The binder covers an edge strand near the N-terminus of a DUF6291 domain-containing protein from Eubacteriales, along with a neighbouring helix and part of the C-terminal region. It is a minibinder of 63 residues.

Target sequence: MRNEKKSFLIYFDNAPMINGLPPEQRGWLFSALLDYGSRVSRENLTSETALSLYPQLDSQAQMVFRFIASTIDRDTQRWLQRQRAGEERRRTREGERPSSSAACSAQALQEQAERERLRRVLELSKGIQ

Starting binder: GIKFAVVYRAADGRYRYFIQDGNHVVYIEKAFPTLQDAIDDADDRINEPDDDAPAVILVAPAQ

Predicted structure:
Amino acid sequence: MRNEKKSFLIYFDNAPMINGLPPEQRGWLFSALLDYGSRVSRENLTSETALSLYPQLDSQAQMVFRFIASTIDRDTQRWLQRQRAGEERRRTREGERPSSSAACSAQALQEQAERERLRRVLELSKGIQ
Amino acid sequence: GIKFAVVYRAADGRYRYFIQDGNHVVYIEKAFPTLQDAIDDADDRINEPDDDAPAVILVAPAQ
């Protein structure tokens, strides 16, 4: 696989919209989003012009695709702009200032517990099938 | 395997993420003041390795 964007984002706030679709349409939607996300960083596709590529989507699924794909468009453009602007420098960025958080052990324990809860949710989502 | 990143809002109101890569969990100790900063960092990190593993970034809902 070549060095192109290999990721796309799923925002859990979108879950009600996705879960409102019939299961078959959810499958077509996921396939369309994966295909679109893999192509958009290399091609001049937009969420509006790409719908003709995914004819299995019904009208409701097309609306969901347009919304999520527009978010993919913005995320992809942001990623590409950051690569062009010398992305290497940003990985050494000191924008985070955890100077006080490093000293707060009670807060760190609470953060650890919350991270473990989220990891368990993720594991259940992956393993439910 | 597929890599996952989970971006979330911590109890202190800052944003963090972790990466799960098969059996490995990469804990990222940095915290970010905005959701977009955490997303950008996760997206850079998950796309930087030379492996070809596909990746999904999950953004937890704002709480």

In the starting model, binder strand 4 pairs with the target strand around F8 and I10, binder helix 1 faces target R78, W79 and R82, and the other strands reach target residues such as L118 and L122. All structures and changes in binding come from computer prediction, not measurement. Every swap is in the binder, and each trial is compared with the baseline, the best design so far.

## Trial 1: Three strands

Is the variant with Q20->K, I28->Y and L58->Y worse at binding the target than the baseline?

Result: Yes, it is predicted to be far worse. Q20 hydrogen-bonds to target E123, I28 grazes target R115, and L58 rests against target I10 and F12. The variant cannot be placed reliably. A bulky tyrosine may crowd the nonpolar patch at I10 and F12, but any of the swaps could be responsible.

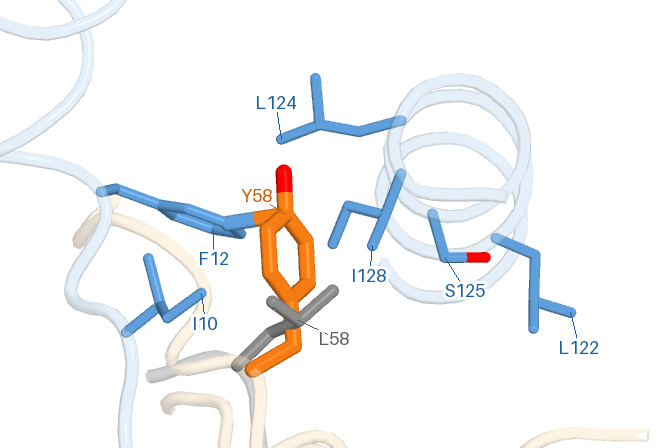
L58->Y near target I10 and F12, with the old side chain gray, the new one orange and target residues blue. Only one of the repeated predictions is pictured each time, with dashes for its possible hydrogen bonds; a bond that most other predictions lack is treated as absent in the text.

## Trial 2: Loop positions

True or false: T34->R, P49->A and D50->P make the binder a weaker binder of the target.

Result: False, it is predicted to become stronger. Positions 34 and 50 make no lasting contact before or after. P49 only brushes target K6, whereas A49 forms a backbone hydrogen bond to it, as does binder I46. Moving the proline may reshape the loop to suit K6, although no swap is tested alone. All three enter the baseline.

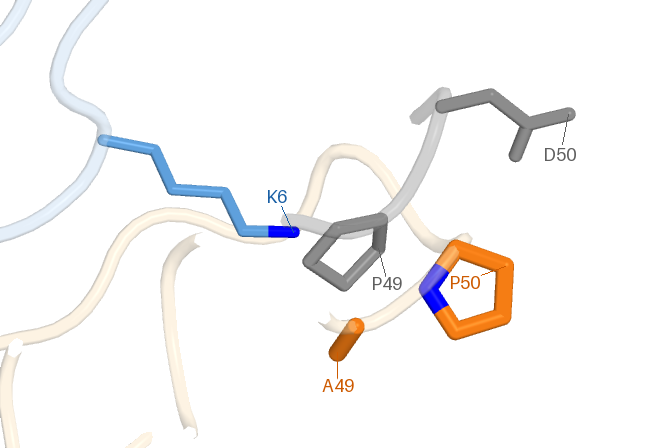
P49->A and D50->P beside target K6.

## Trial 3: Strand 3 and helix 1

Would the binder bind better or worse after Y27->P, I46->L and N47->D?

Result: Far worse, the model predicts. I46 lies against target K6 and S7, and N47 hydrogen-bonds to S7 and the K6 backbone. The variant has no dependable placement. Aspartate lacks asparagine's donor group, and proline could disrupt strand 3 even though Y27 has no stable target contact in this baseline.

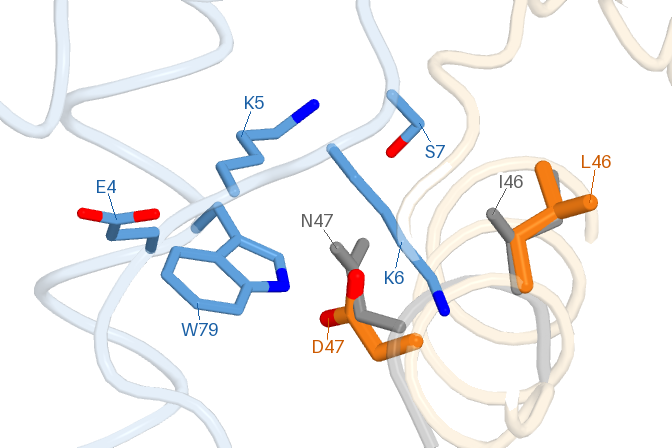
N47->D and I46->L near target K6, S7 and W79, with the variant overlaid on the earlier pose.

## Trial 4: Two tryptophans

Does the variant with R16->W and D51->W weaken or strengthen the association with the target?

Result: It weakens the predicted association. R16 skims target Q107, while W16 finds no regular partner. D51 has a backbone hydrogen bond to target K6, which W51 hardly reaches. The binder shifts, and I46 also loses its bond to K6. A large ring may suit this lysine less well than a small acid does.

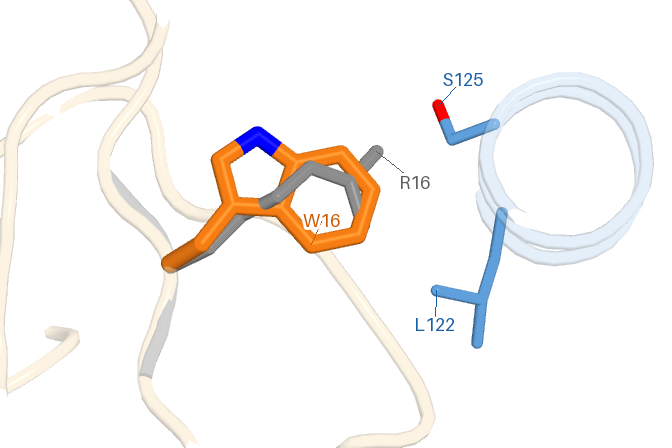
R16->W with target L122 and S125, the old binder overlaid on the new pose.

## Trial 5: Positions 46 and 51

Is the variant with I46->S and D51->Y worse at binding than the baseline?

Result: Yes, it is expected to be worse. Serine gives up isoleucine's packing and backbone bond at target K6, and only grazes target S7. Y51 loses the bond D51 makes to K6, and binder A49 loses its own. The loosened hold on this lysine is a plausible cause.

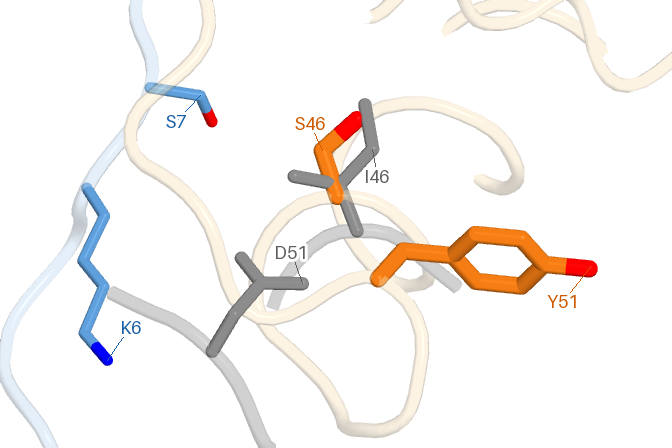
I46->S and D51->Y beside target K6 and S7.

## Trial 6: Helix 1 and two loops

True or false: E29->L, Q36->E and A49->Y make the binder weaker.

Result: True, its predicted binding becomes far weaker. In the baseline, E29 has no consistent contact, Q36 leans on target R78, and A49 bonds to target K6. Glutamate would seem to suit an arginine, so tyrosine crowding the loop is one suspect, but the variant's position is too uncertain to tell.

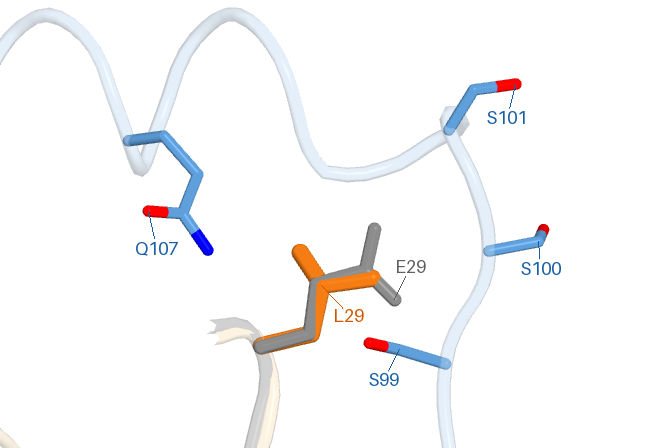
E29->L near target S99, S100, S101 and Q107, with the variant overlaid on the earlier pose.

## Trial 7: Nonpolar side chains

Would the binder bind better or worse after F4->M, I39->L and D52->F?

Result: Far worse, according to the prediction. F4 touches target L122, I39 sits on target L9, and D52 just reaches target K6. No convincing arrangement emerges for the variant. The first two swaps stay nonpolar but change shape, while the third removes an acid near a basic target loop. Their effects cannot be separated.

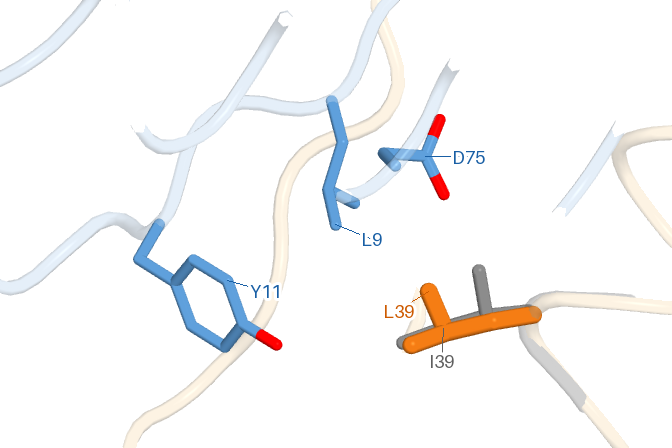
I39->L near target L9, Y11 and D75, with the variant overlaid on the earlier pose.

## Trial 8: Strands 1 and 4

Do Y8->H, I57->S and L58->N weaken or strengthen the association?

Result: They greatly weaken it in the model. Y8 rests on target E114. I57 pairs its backbone with target F8 and I10 and packs against S7 and L9, while L58 covers target I10. The variant's placement is unresolved. Serine and asparagine offer less nonpolar surface and favor strands less, which could undermine the pairing.

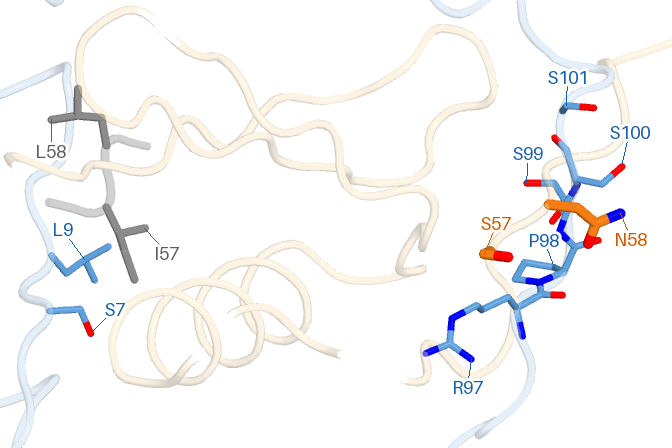
I57->S and L58->N near target S7 and L9, with the variant overlaid on the earlier pose.

## Trial 9: Positions 8 and 40

Is the variant with Y8->S and D40->Q worse at binding than the baseline?

Result: Yes, the computed binding is worse. Serine removes the ring that meets target E114, and neutral glutamine cannot reproduce the salt bridges from D40 to target R78 and R82. Either loss could matter, and the model offers no trustworthy structure of the complex to distinguish them.

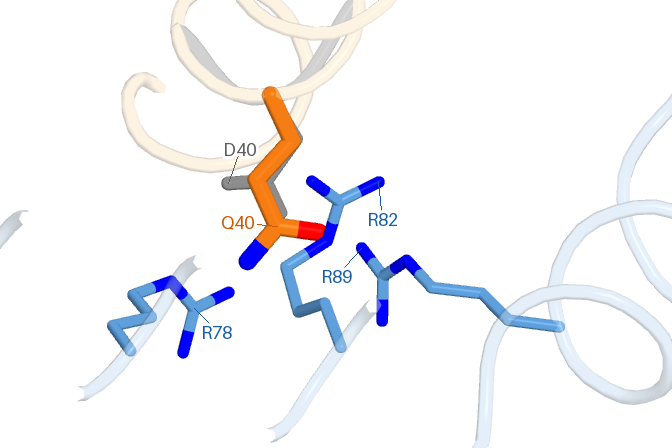
D40->Q near target R78 and R82, with the variant overlaid on the earlier pose.

## Trial 10: Leucine and valine

True or false: I39->L and A55->V make the binder weaker.

Result: True, it is modelled as weaker. L39 still touches target L9. V55 keeps the backbone pairing with target K6 and F8 but loses alanine's packing against target S7. A branched side chain may fit poorly here, though the contact changes are modest and leucine may share the blame.

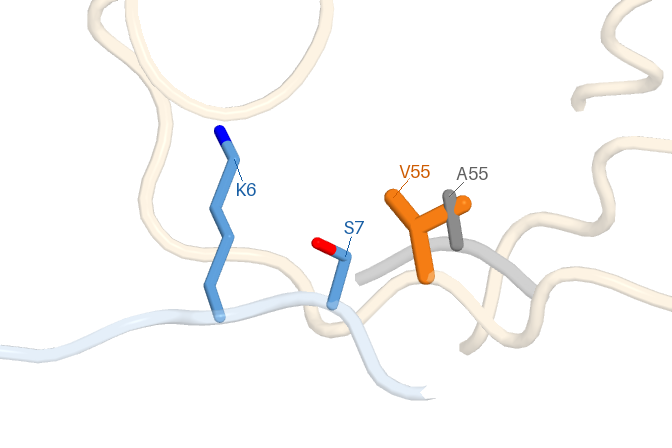
A55->V beside target K6 and S7.

## Trial 11: Positions 2 and 55

Would the binder bind better or worse after I2->M and A55->Q?

Result: Worse, by prediction. M2 loses the contact I2 has with target L34. Q55 lies against target K6, without alanine's backbone pairing to K6 and F8. The binder shifts and sheds contacts with target E114, L118 and L122. Together with trial 10, this suggests that position 55 prefers a small residue.

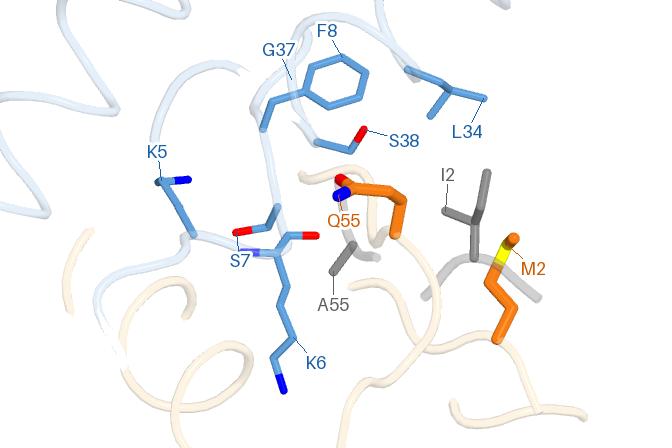
A55->Q and I2->M with target K6, S7, F8 and L34.

## Trial 12: Strand 2 and helix 1

Do R16->E and I46->Y weaken or strengthen the association?

Result: They sharply weaken the predicted association. R16 has only a glancing contact with target Q107, while I46 fits against target K6 and S7. The model cannot settle on a position for the variant. Tyrosine may be too large for that spot, though the charge reversal at 16 could also contribute.

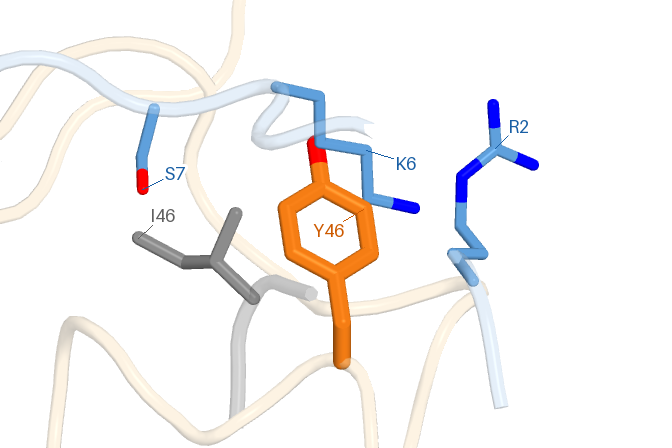
I46->Y near target R2, K6 and S7, with the variant overlaid on the earlier pose.

## Trial 13: Positions 40 and 61

Is the variant with D40->E and P61->K worse at binding than the baseline?

Result: Yes, it is computed to be worse. The longer E40 keeps the salt bridge to target R82 but loses the one to R78. K61 gives up proline's packing on target F12 and merely brushes target D13. Keeping the charge at 40 thus does not preserve every contact, though the loss at F12 may matter as much.

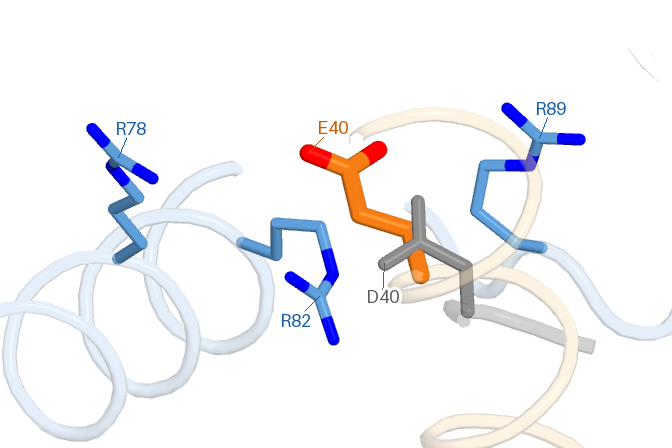
D40->E beside target R78, R82 and R89.

## Trial 14: Helix, loop and strand

True or false: I46->L, D52->S and V56->N make the binder weaker.

Result: True, it is predicted to be much weaker. I46 and, faintly, D52 contact target K6, while V56 nestles against target F8 and I10. The variant's contacts cannot be read with confidence. Polar asparagine is probably a poor match for that nonpolar pair. I46->L also features in trial 3, again with other swaps, so its own effect is unknown.

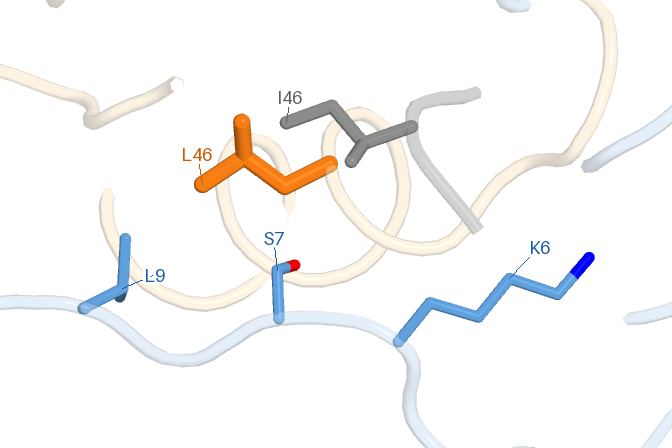
I46->L near target K6, S7 and L9.

## Trial 15: Positions 43 and 57

Would the binder bind better or worse after D43->P and I57->S?

Result: Much worse, the prediction says. D43 forms a salt bridge with target K5, hydrogen-bonds to S7 and touches W79, while I57 sits in the middle of the paired strand. No credible bound arrangement is found. Proline removes the acid and probably distorts helix 1, and serine strips away the nonpolar side chain facing target L9.

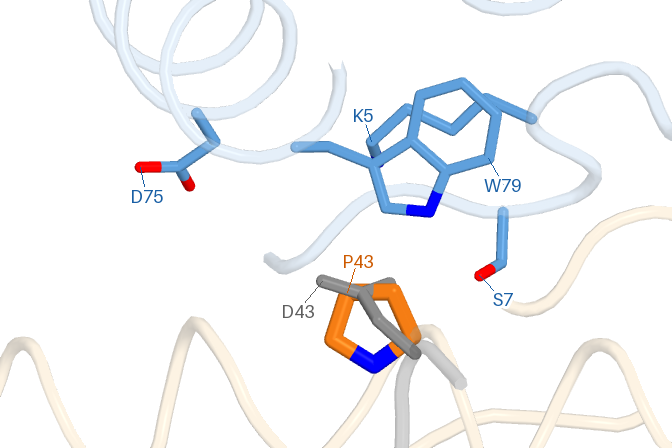
D43->P near target K5, S7, D75 and W79.

## Trial 16: Positions 2 and 35

Do I2->M and L35->H weaken or strengthen the association?

Result: They greatly strengthen it in the model. M2 again loses target L34, and position 35 makes no lasting contact either way. The binder shifts, giving up target E114, L118 and L122, while D43 gains a salt bridge to target R82 and L58 regains target F12.

Trial 11 shares I2->M and those losses yet fares worse, so the difference presumably lies in adding H35, keeping A55, or both. Direct contacts of the swapped residues do not explain the gain. Both swaps join the baseline.

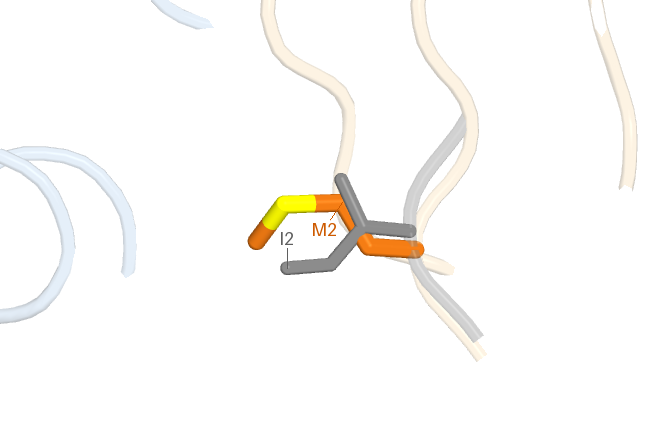
I2->M, with the old binder overlaid on the new pose and no target residue close enough to draw.

## Trial 17: Strands 2 and 3

Is the variant with F18->Y and H24->V worse at binding than the baseline?

Result: No, it is predicted to be about equivalent. Neither position holds a steady target contact before or after, which may explain the tolerance. Binder P61 gains a contact with target D13, to little apparent effect, and the baseline stays unchanged.

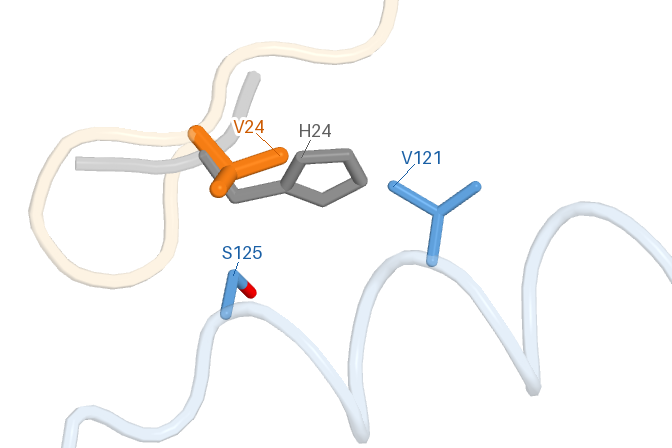
H24->V with target V121 and S125, the old binder overlaid on the new pose.

## What the target wants

The best design comes from trial 16 and carries I2->M, T34->R, L35->H, P49->A and D50->P. Its interface is modelled with confidence, and its predicted binding is far better than the starting design's.

Final binder: GMKFAVVYRAADGRYRYFIQDGNHVVYIEKAFPRHQDAIDDADDRINEAPDDAPAVILVAPAQ

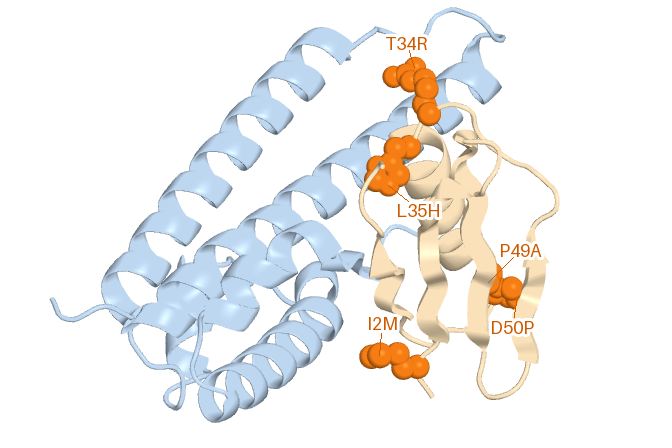
The final complex, with the target pale blue, the binder pale orange and side chains that differ from the start as orange spheres.

The predictions favor a binder strand that pairs with the target backbone from K6 to F12. That means a small A55, nonpolar V56, I57, L58 and V59 against target F8 through F12, and P61 on target F12. From helix 1, I39 adds packing on target L9.

Beside this strand, they favor acids facing basic residues: binder D40, D43 and D44 at target R82, D43 also at K5, D51 at K6, and D52 at R2. Binder I46, N47 and A49 hydrogen-bond to target K6, with N47 also reaching S7 and W79. The initial contacts with the target's C-terminal region appear dispensable.

The predictions disfavor polar replacements at binder positions 56 to 58, larger residues at 55, aromatic rings in the loop facing target K6, replacement of I46 or D40, and proline within the helix or strands. Because swaps are always tested in groups, each of these preferences remains an inference.